# Exploring a minibinder's interface with a RelE/ParE family toxin

The target is a type II toxin-antitoxin system RelE/ParE family toxin from an unclassified Rhizobium.

Target sequence: MKVVLTLKAASDLRAINDYISLTDPNAALSIVRRLRASMRALGDMPERFSVLPGYEETGLRRRVEGNHLIIYEISLGRVYIVHVVHGASDLEALLRGRGREQPSDGG

Starting binder: MSELDKEFASEAKKLAKEFKEEGYSDKIINLGIEIIKESKKLGGSPYNAVTFLQIKFFNIDPKDQ

This is the structural model for those sequences.
């Protein structure tokens, strides 16, 4: 199954690199390489990782890689990498409104 | 050759080997090497240049080449 890195997830990877590379650019690149490999591996059996708790109706799933979470979804025969976040991140604040139906204002 | 020049050459060689093992075409690999050379001219870091390529080229699926 094809794995697609969204613009938002690409921005997340750049932010991870920028933060870590302030002290150790080689370590930052190593982490990006590991995350990249874990994301590509989702093209094989992408349903094997858990649905994100509290977001079951969205179809969002998570894969742990080191101290980071790869947040992804499976749609239209593809795996979409939606976010890459540190494991201590506030997921509700980050994902508020993401993939959740909002009440209509009546229109 | 300066130490920075040696680092750029080393990282370009690593990138080329990695992308070749992943199945990227020579055209894509050569484009990556040219981007690293351009980053060096602009005073960039060799590690940041490679990170940029690791991210930028992600959606180029090697199996589709």
């Amino acid at each position: 199954m094809k794995v697609v890195l969204t613009l938002k997830a690409a921005s997340d990877l750049r932010a991870i690199n920028d933060y870590i590379s302030l002290t150790d650019p080689n370590a930052a690149l190593s982490i990006v390489r590991r995350l990249r490999a874990s994301m590509r591996a989702l093209g094989d059996m992408p349903e094997r990782f858990s649905v994100l708790p509290g977001y079951e109706e969205t179809g969002l799933r998570r894969r742990v890689e080191g101290n980071h979470l790869i947040i992804y979804e499976i749609s239209l025969g593809r795996v979409y990498i939606v976010h890459v976040v540190h494991g201590a991140s506030d997921l509700e604040a980050l994902l508020r409104g993401r993939g959740r139906e909002q009440p209509s204002d009546g229109g | 050759m300066s130490e920075l020049d040696k680092e750029f050459a080393s990282e370009a060689k690593k990138l080329a080997k990695e992308f070749k093992e992943e199945g990227y075409s020579d055209k894509i690999i050569n484009l990556g090497i040219e981007i690293i050379k351009e980053s060096k001219k602009l005073g960039g870091s060799p590690y940041n240049a490679v990170t940029f390529l690791q991210i930028k080229f992600f959606n180029i699926d090697p199996k589709d080449q």

All structures and binding outcomes described here are computed predictions, not measurements.

## Helix 3 and the loops

What happens on changing the binder's isoleucine 55 to methionine? The mutant is a poorer predicted binder. Ile55, in helix 3, rests against the target's Ala10, Leu13 and Arg14, and methionine loses Ala10. A compact, branched side chain probably fits this patch better.

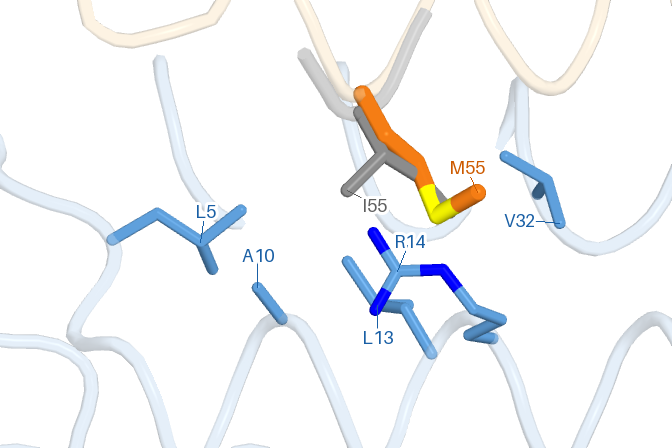
Isoleucine 55 to methionine, with the old side chain gray, the new one orange, and target Ala10, Leu13 and Arg14 among the residues in blue. Dashes in these pictures mark polar contacts in a single prediction; the text counts only contacts that most of the models share.

How about two loop replacements, tyrosine 24 to lysine and phenylalanine 58 to tyrosine? The modelled interface deteriorates sharply. Tyr24 hydrogen-bonds to the target's Arg36 and Arg40, whereas lysine brings a positive charge close to both. Tyr58 keeps phenylalanine's contacts, so repulsion is the likelier cause, though neither replacement is tested alone.

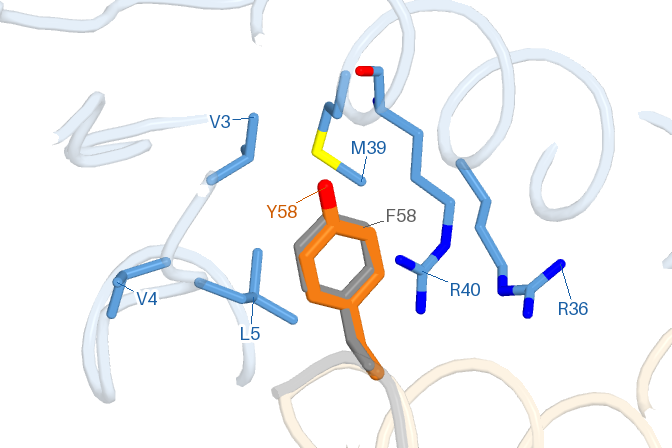
Phenylalanine 58 to tyrosine, among target Val3, Leu5, Arg36, Met39 and Arg40.

Does changing glutamine 54 to leucine in helix 3 matter? It is expected to help, and this mutant becomes the running best. Leucine gives up a side-chain hydrogen bond to the target's Arg36 but keeps the backbone bond and the packing, while binder Glu22 gains a salt bridge to target Arg40. Arginine's long hydrocarbon stem may suit a nonpolar neighbor.

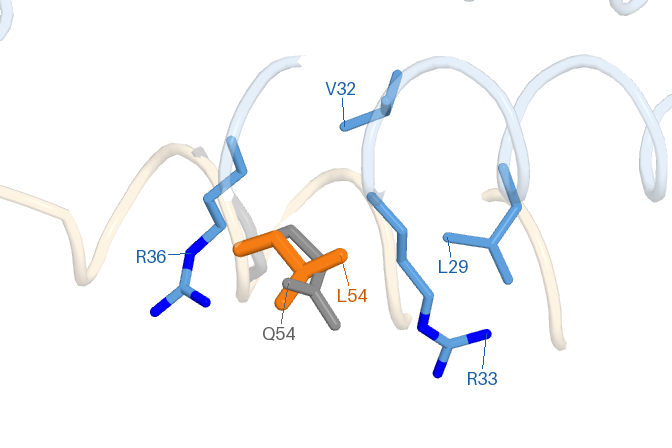
Glutamine 54 to leucine, beside target Val32, Arg33 and Arg36.

What follows from tyrosine 24 to arginine with phenylalanine 57 to histidine? The calculation strongly disfavors the pair. In the running best, Tyr24 hydrogen-bonds to the target's Arg40, which Phe57 in helix 3 only grazes. The mutant cannot be placed reliably on the target, so repulsion between arginines is plausible but remains a guess.

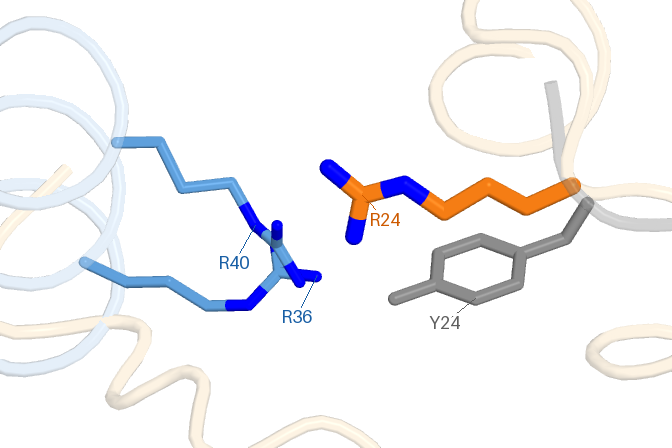
Tyrosine 24 to arginine, overlaid on the earlier design's pose near target Arg36 and Arg40.

And leucine 54 to valine? This mutant is predicted to bind more weakly. Valine still lies against the target's Arg36, but the backbone hydrogen bond disappears. Being shorter and less comfortable in a helix, it may shift the local geometry.

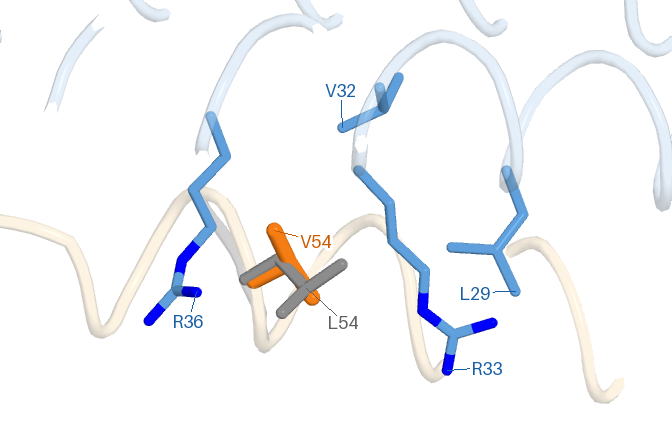
Leucine 54 to valine, near target Val32, Arg33 and Arg36.

How does phenylalanine 19 to tyrosine fare alongside asparagine 59 to isoleucine? The result is a much poorer predicted binder. Position 19, in helix 1, hardly reaches the target's Arg36 with either ring. In the loop, Asn59 packs against target Leu5 and hydrogen-bonds to its backbone. Isoleucine does neither, which probably explains much of the decline.

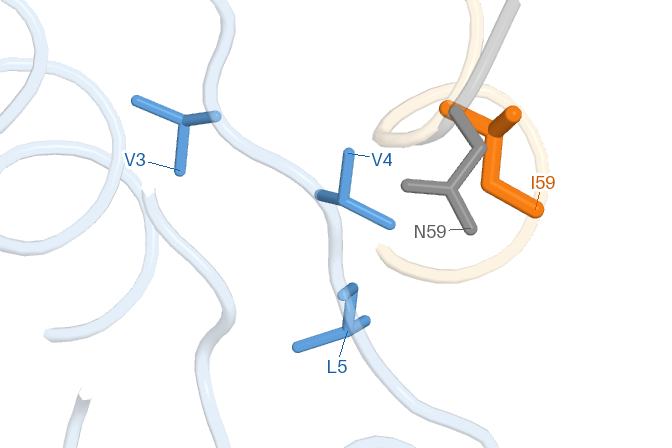
Asparagine 59 to isoleucine, by target Val3, Val4 and Leu5.

What if leucine 54 to tyrosine accompanies asparagine 59 to glutamine? Together they are expected to hurt considerably. Gln59 preserves the contacts with target Leu5, and Tyr54 spreads beyond target Arg36 to Leu29, Val32 and Arg33. However, binder Glu18 stops packing against target Arg33, and binder Glu22 loses its bridge to target Arg40. The ring may crowd its neighbors, although the longer glutamine could also contribute.

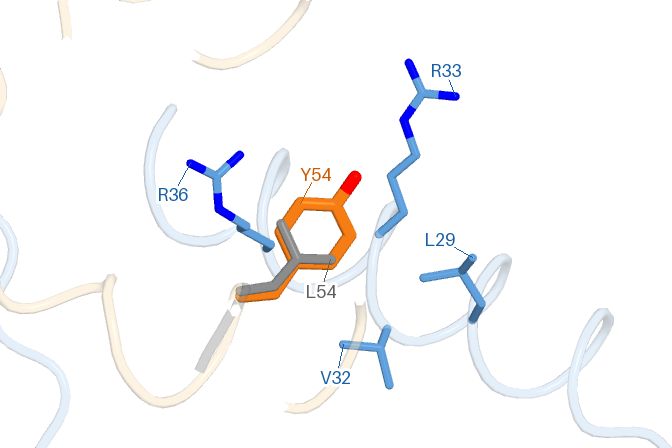
Leucine 54 to tyrosine, with target Leu29, Val32, Arg33 and Arg36.

## Helix 1 and the target's Arg33

What comes of leucine 15 to methionine plus glutamate 18 to isoleucine? Predicted binding is essentially unchanged, so the running best stays. Position 15 has little contact either way. Ile18 lies against the target's Leu29 and Arg33 but cannot make glutamate's salt bridge to that arginine. The binder's Glu21 and Glu22 form such bridges instead, perhaps compensating.

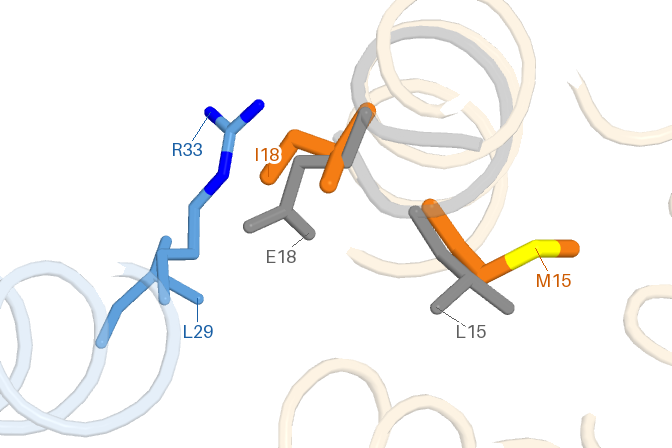
Glutamate 18 to isoleucine and leucine 15 to methionine near target Leu29 and Arg33, with the old binder overlaid on the new pose.

## The pocket around the binder's residue 58

How does the target respond to phenylalanine 58 to tryptophan? The modelled interface deteriorates. Phe58 nestles among the target's Val3, Leu5, Arg36, Met39 and Arg40. Tryptophan keeps all these partners and adds a hydrogen bond to the Val3 backbone, so the contacts do not explain the result.

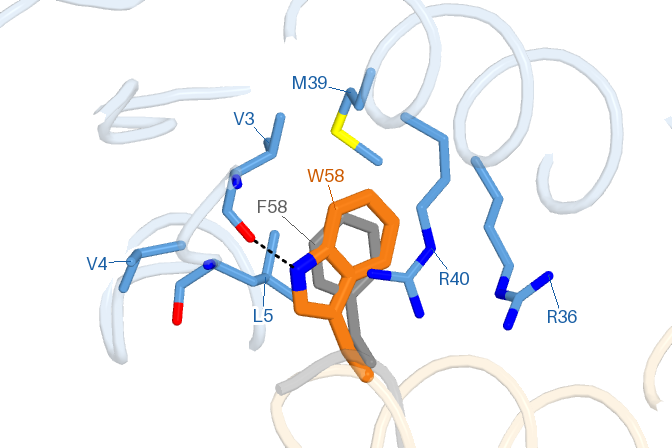
Phenylalanine 58 to tryptophan, amid target Val3, Leu5, Met39 and Arg40.

What about phenylalanine 58 to glutamine? The calculation disfavors it. Glutamine hydrogen-bonds to the target's Arg36 but loses Val3, Met39 and the backbone bond to Arg40. A slim polar side chain seems a poor substitute for a ring among these nonpolar groups.

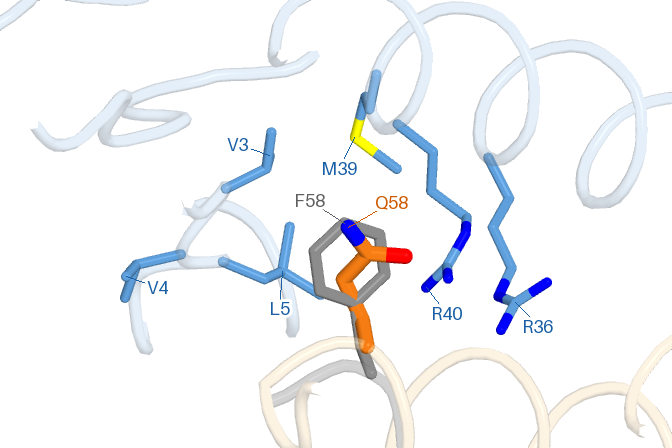
Phenylalanine 58 to glutamine, with target Val3, Leu5, Arg36 and Met39.

Where do valine 50 to alanine and phenylalanine 58 to proline lead? The mutant is predicted to bind far more weakly. Ala50, in helix 3, still meets the target's Leu29, but Pro58 retains only Leu5 from the pocket. Binder Asn48 and Thr51 also lose their hydrogen bonds to target Asn17. An underfilled pocket and proline's constrained backbone are plausible causes, though alanine may share the blame.

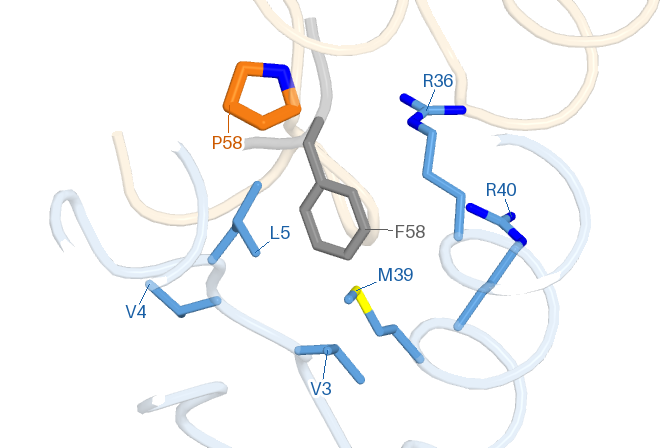
Phenylalanine 58 to proline, near target Val3, Leu5, Met39 and Arg40.

## Along the helices and the target's strand

What is the effect of glutamate 11 to histidine with phenylalanine 52 to glutamate? The modelled interface improves, and both replacements join Leu54 in the running best. In helix 3, Phe52 has no lasting target contact, whereas Glu52 forms a salt bridge with the target's Arg14. In helix 1, His11 gives up a bridge to target Arg33, which still has binder Glu18 as a partner. Engaging another arginine may outweigh that loss, but the two effects cannot be separated.

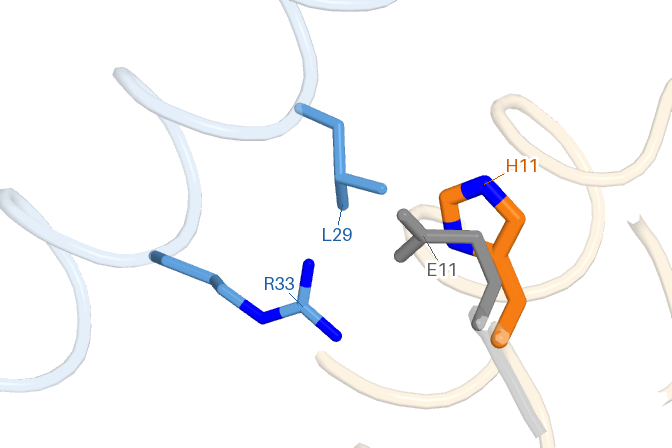
Glutamate 11 to histidine, near target Leu29 and Arg33.

How do threonine 51 to valine and asparagine 59 to aspartate work together? They make a poorer predicted binder. Val51, in helix 3, trades a hydrogen bond to the target's Asn17 for added packing against Leu29. Asp59 only brushes the target's strand, losing asparagine's packing against Val4 and Leu5 and its bond to the Leu5 backbone. Aspartate lacks the amide's hydrogen-bond donor, which may be why.

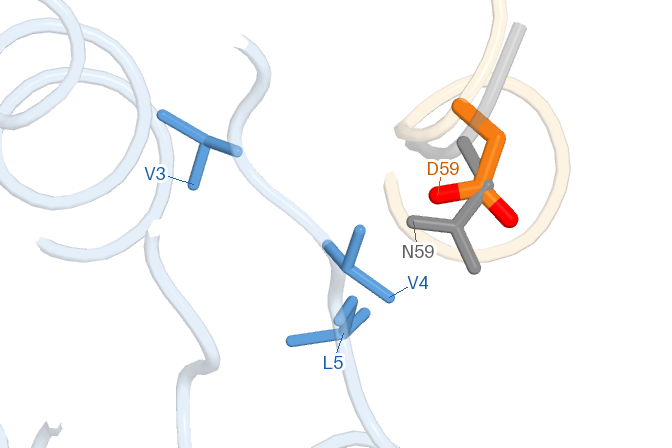
Asparagine 59 to aspartate, beside target Val3, Val4 and Leu5.

What happens with glutamate 18 to aspartate and phenylalanine 58 to tyrosine? This combination is expected to hurt. The shorter Asp18 loses both the salt bridge and the packing with the target's Arg33. Tyr58 keeps the pocket contacts and adds a hydrogen bond to the backbone of target Arg40. Lost reach at 18 or extra bulk at 58 could be responsible.

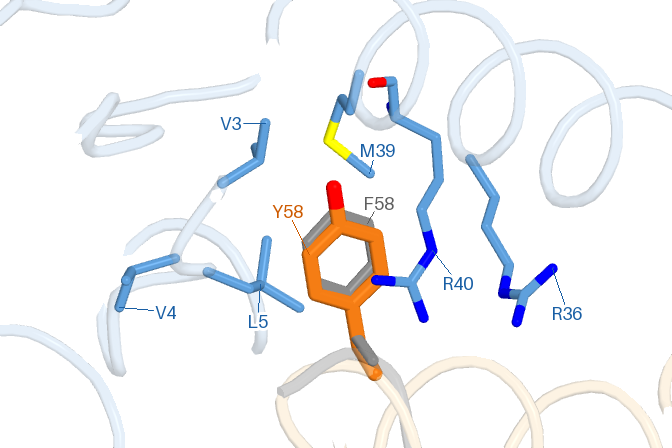
Phenylalanine 58 to tyrosine, with target Val3, Leu5, Met39 and Arg40.

And if threonine 51 to valine comes with leucine 53 to alanine? The mutant is predicted to bind more tightly and becomes the running best. Val51 again loses the hydrogen bond but touches the target's Asn17, Leu29 and Val32. Position 53, also in helix 3, makes no persistent target contact before or after. Valine may suit this largely nonpolar patch, pointing to Asp59 as the earlier problem, though Ala53 could help indirectly.

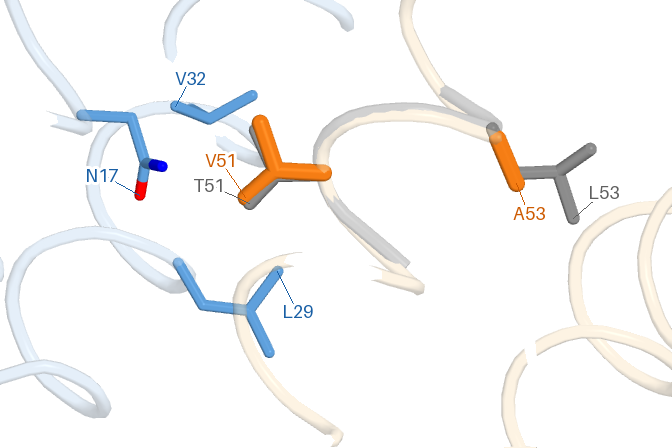
Threonine 51 to valine and leucine 53 to alanine, with target Asn17, Leu29 and Val32.

What does isoleucine 55 to histidine do? It is disfavored by the calculation. Histidine keeps the target's Leu13 but loses Ala10 and Arg14. Binder Val51 also parts from target Leu29, and binder Glu52 loses its bridge to target Arg14, suggesting that the polar ring unsettles this stretch of helix.

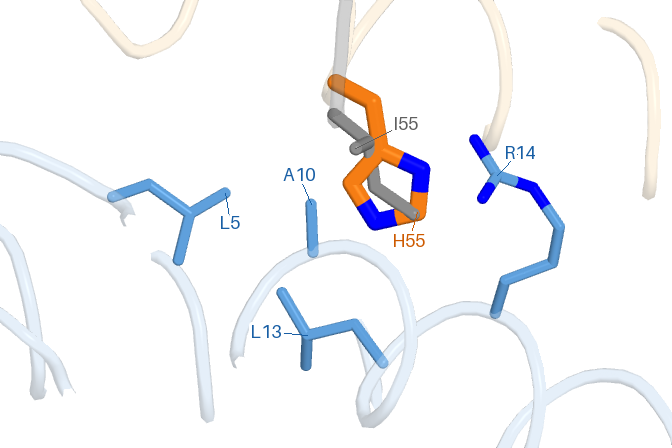
Isoleucine 55 to histidine, by target Ala10, Leu13 and Arg14.

## The whole interface

The overall best design carries His11, Val51, Glu52, Ala53 and Leu54. It is a far better predicted binder than the starting design, and its interface is modelled with confidence.

Final binder: MSELDKEFASHAKKLAKEFKEEGYSDKIINLGIEIIKESKKLGGSPYNAVVEALIKFFNIDPKDQ

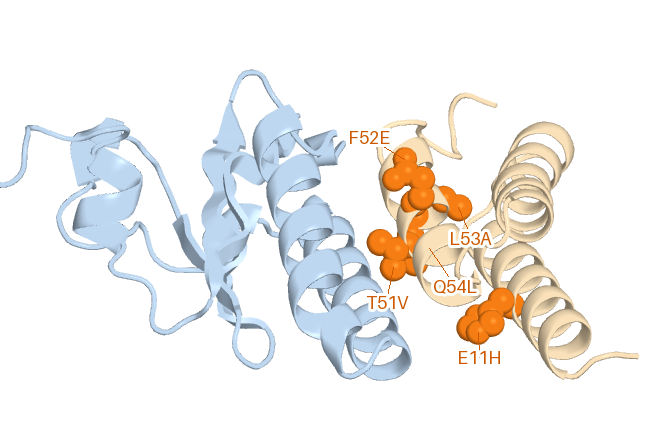
The final complex, with the target pale blue, the binder pale orange and side chains that differ from the start as orange spheres.

The predictions favor a largely nonpolar face on binder helix 3. Tyr47, Val50 and Val51 gather around target Leu29, Leu54 lies along target Arg36, and Ile55 covers target Ala10, Leu13 and Arg14. In the following loop, they favor phenylalanine at 58 to fill the pocket and asparagine at 59 to bond to the target's Leu5 backbone.

Around this core, the favored design meets the target's arginines with acidic side chains: binder Glu18 pairs with target Arg33, Glu22 with Arg36, and Glu52 with Arg14. Binder Tyr24 and Asn48 add hydrogen bonds to target Arg40 and Asn17, respectively.

The calculations argue against valine at 54, methionine or histidine at 55, and tryptophan or glutamine at 58. Paired replacements also suggest avoiding positive charge at 24, tyrosine at 54, proline at 58 and loss of asparagine at 59. Extra contacts alone do not ensure tighter predicted binding, since the side chain's size, shape and charge also appear to matter.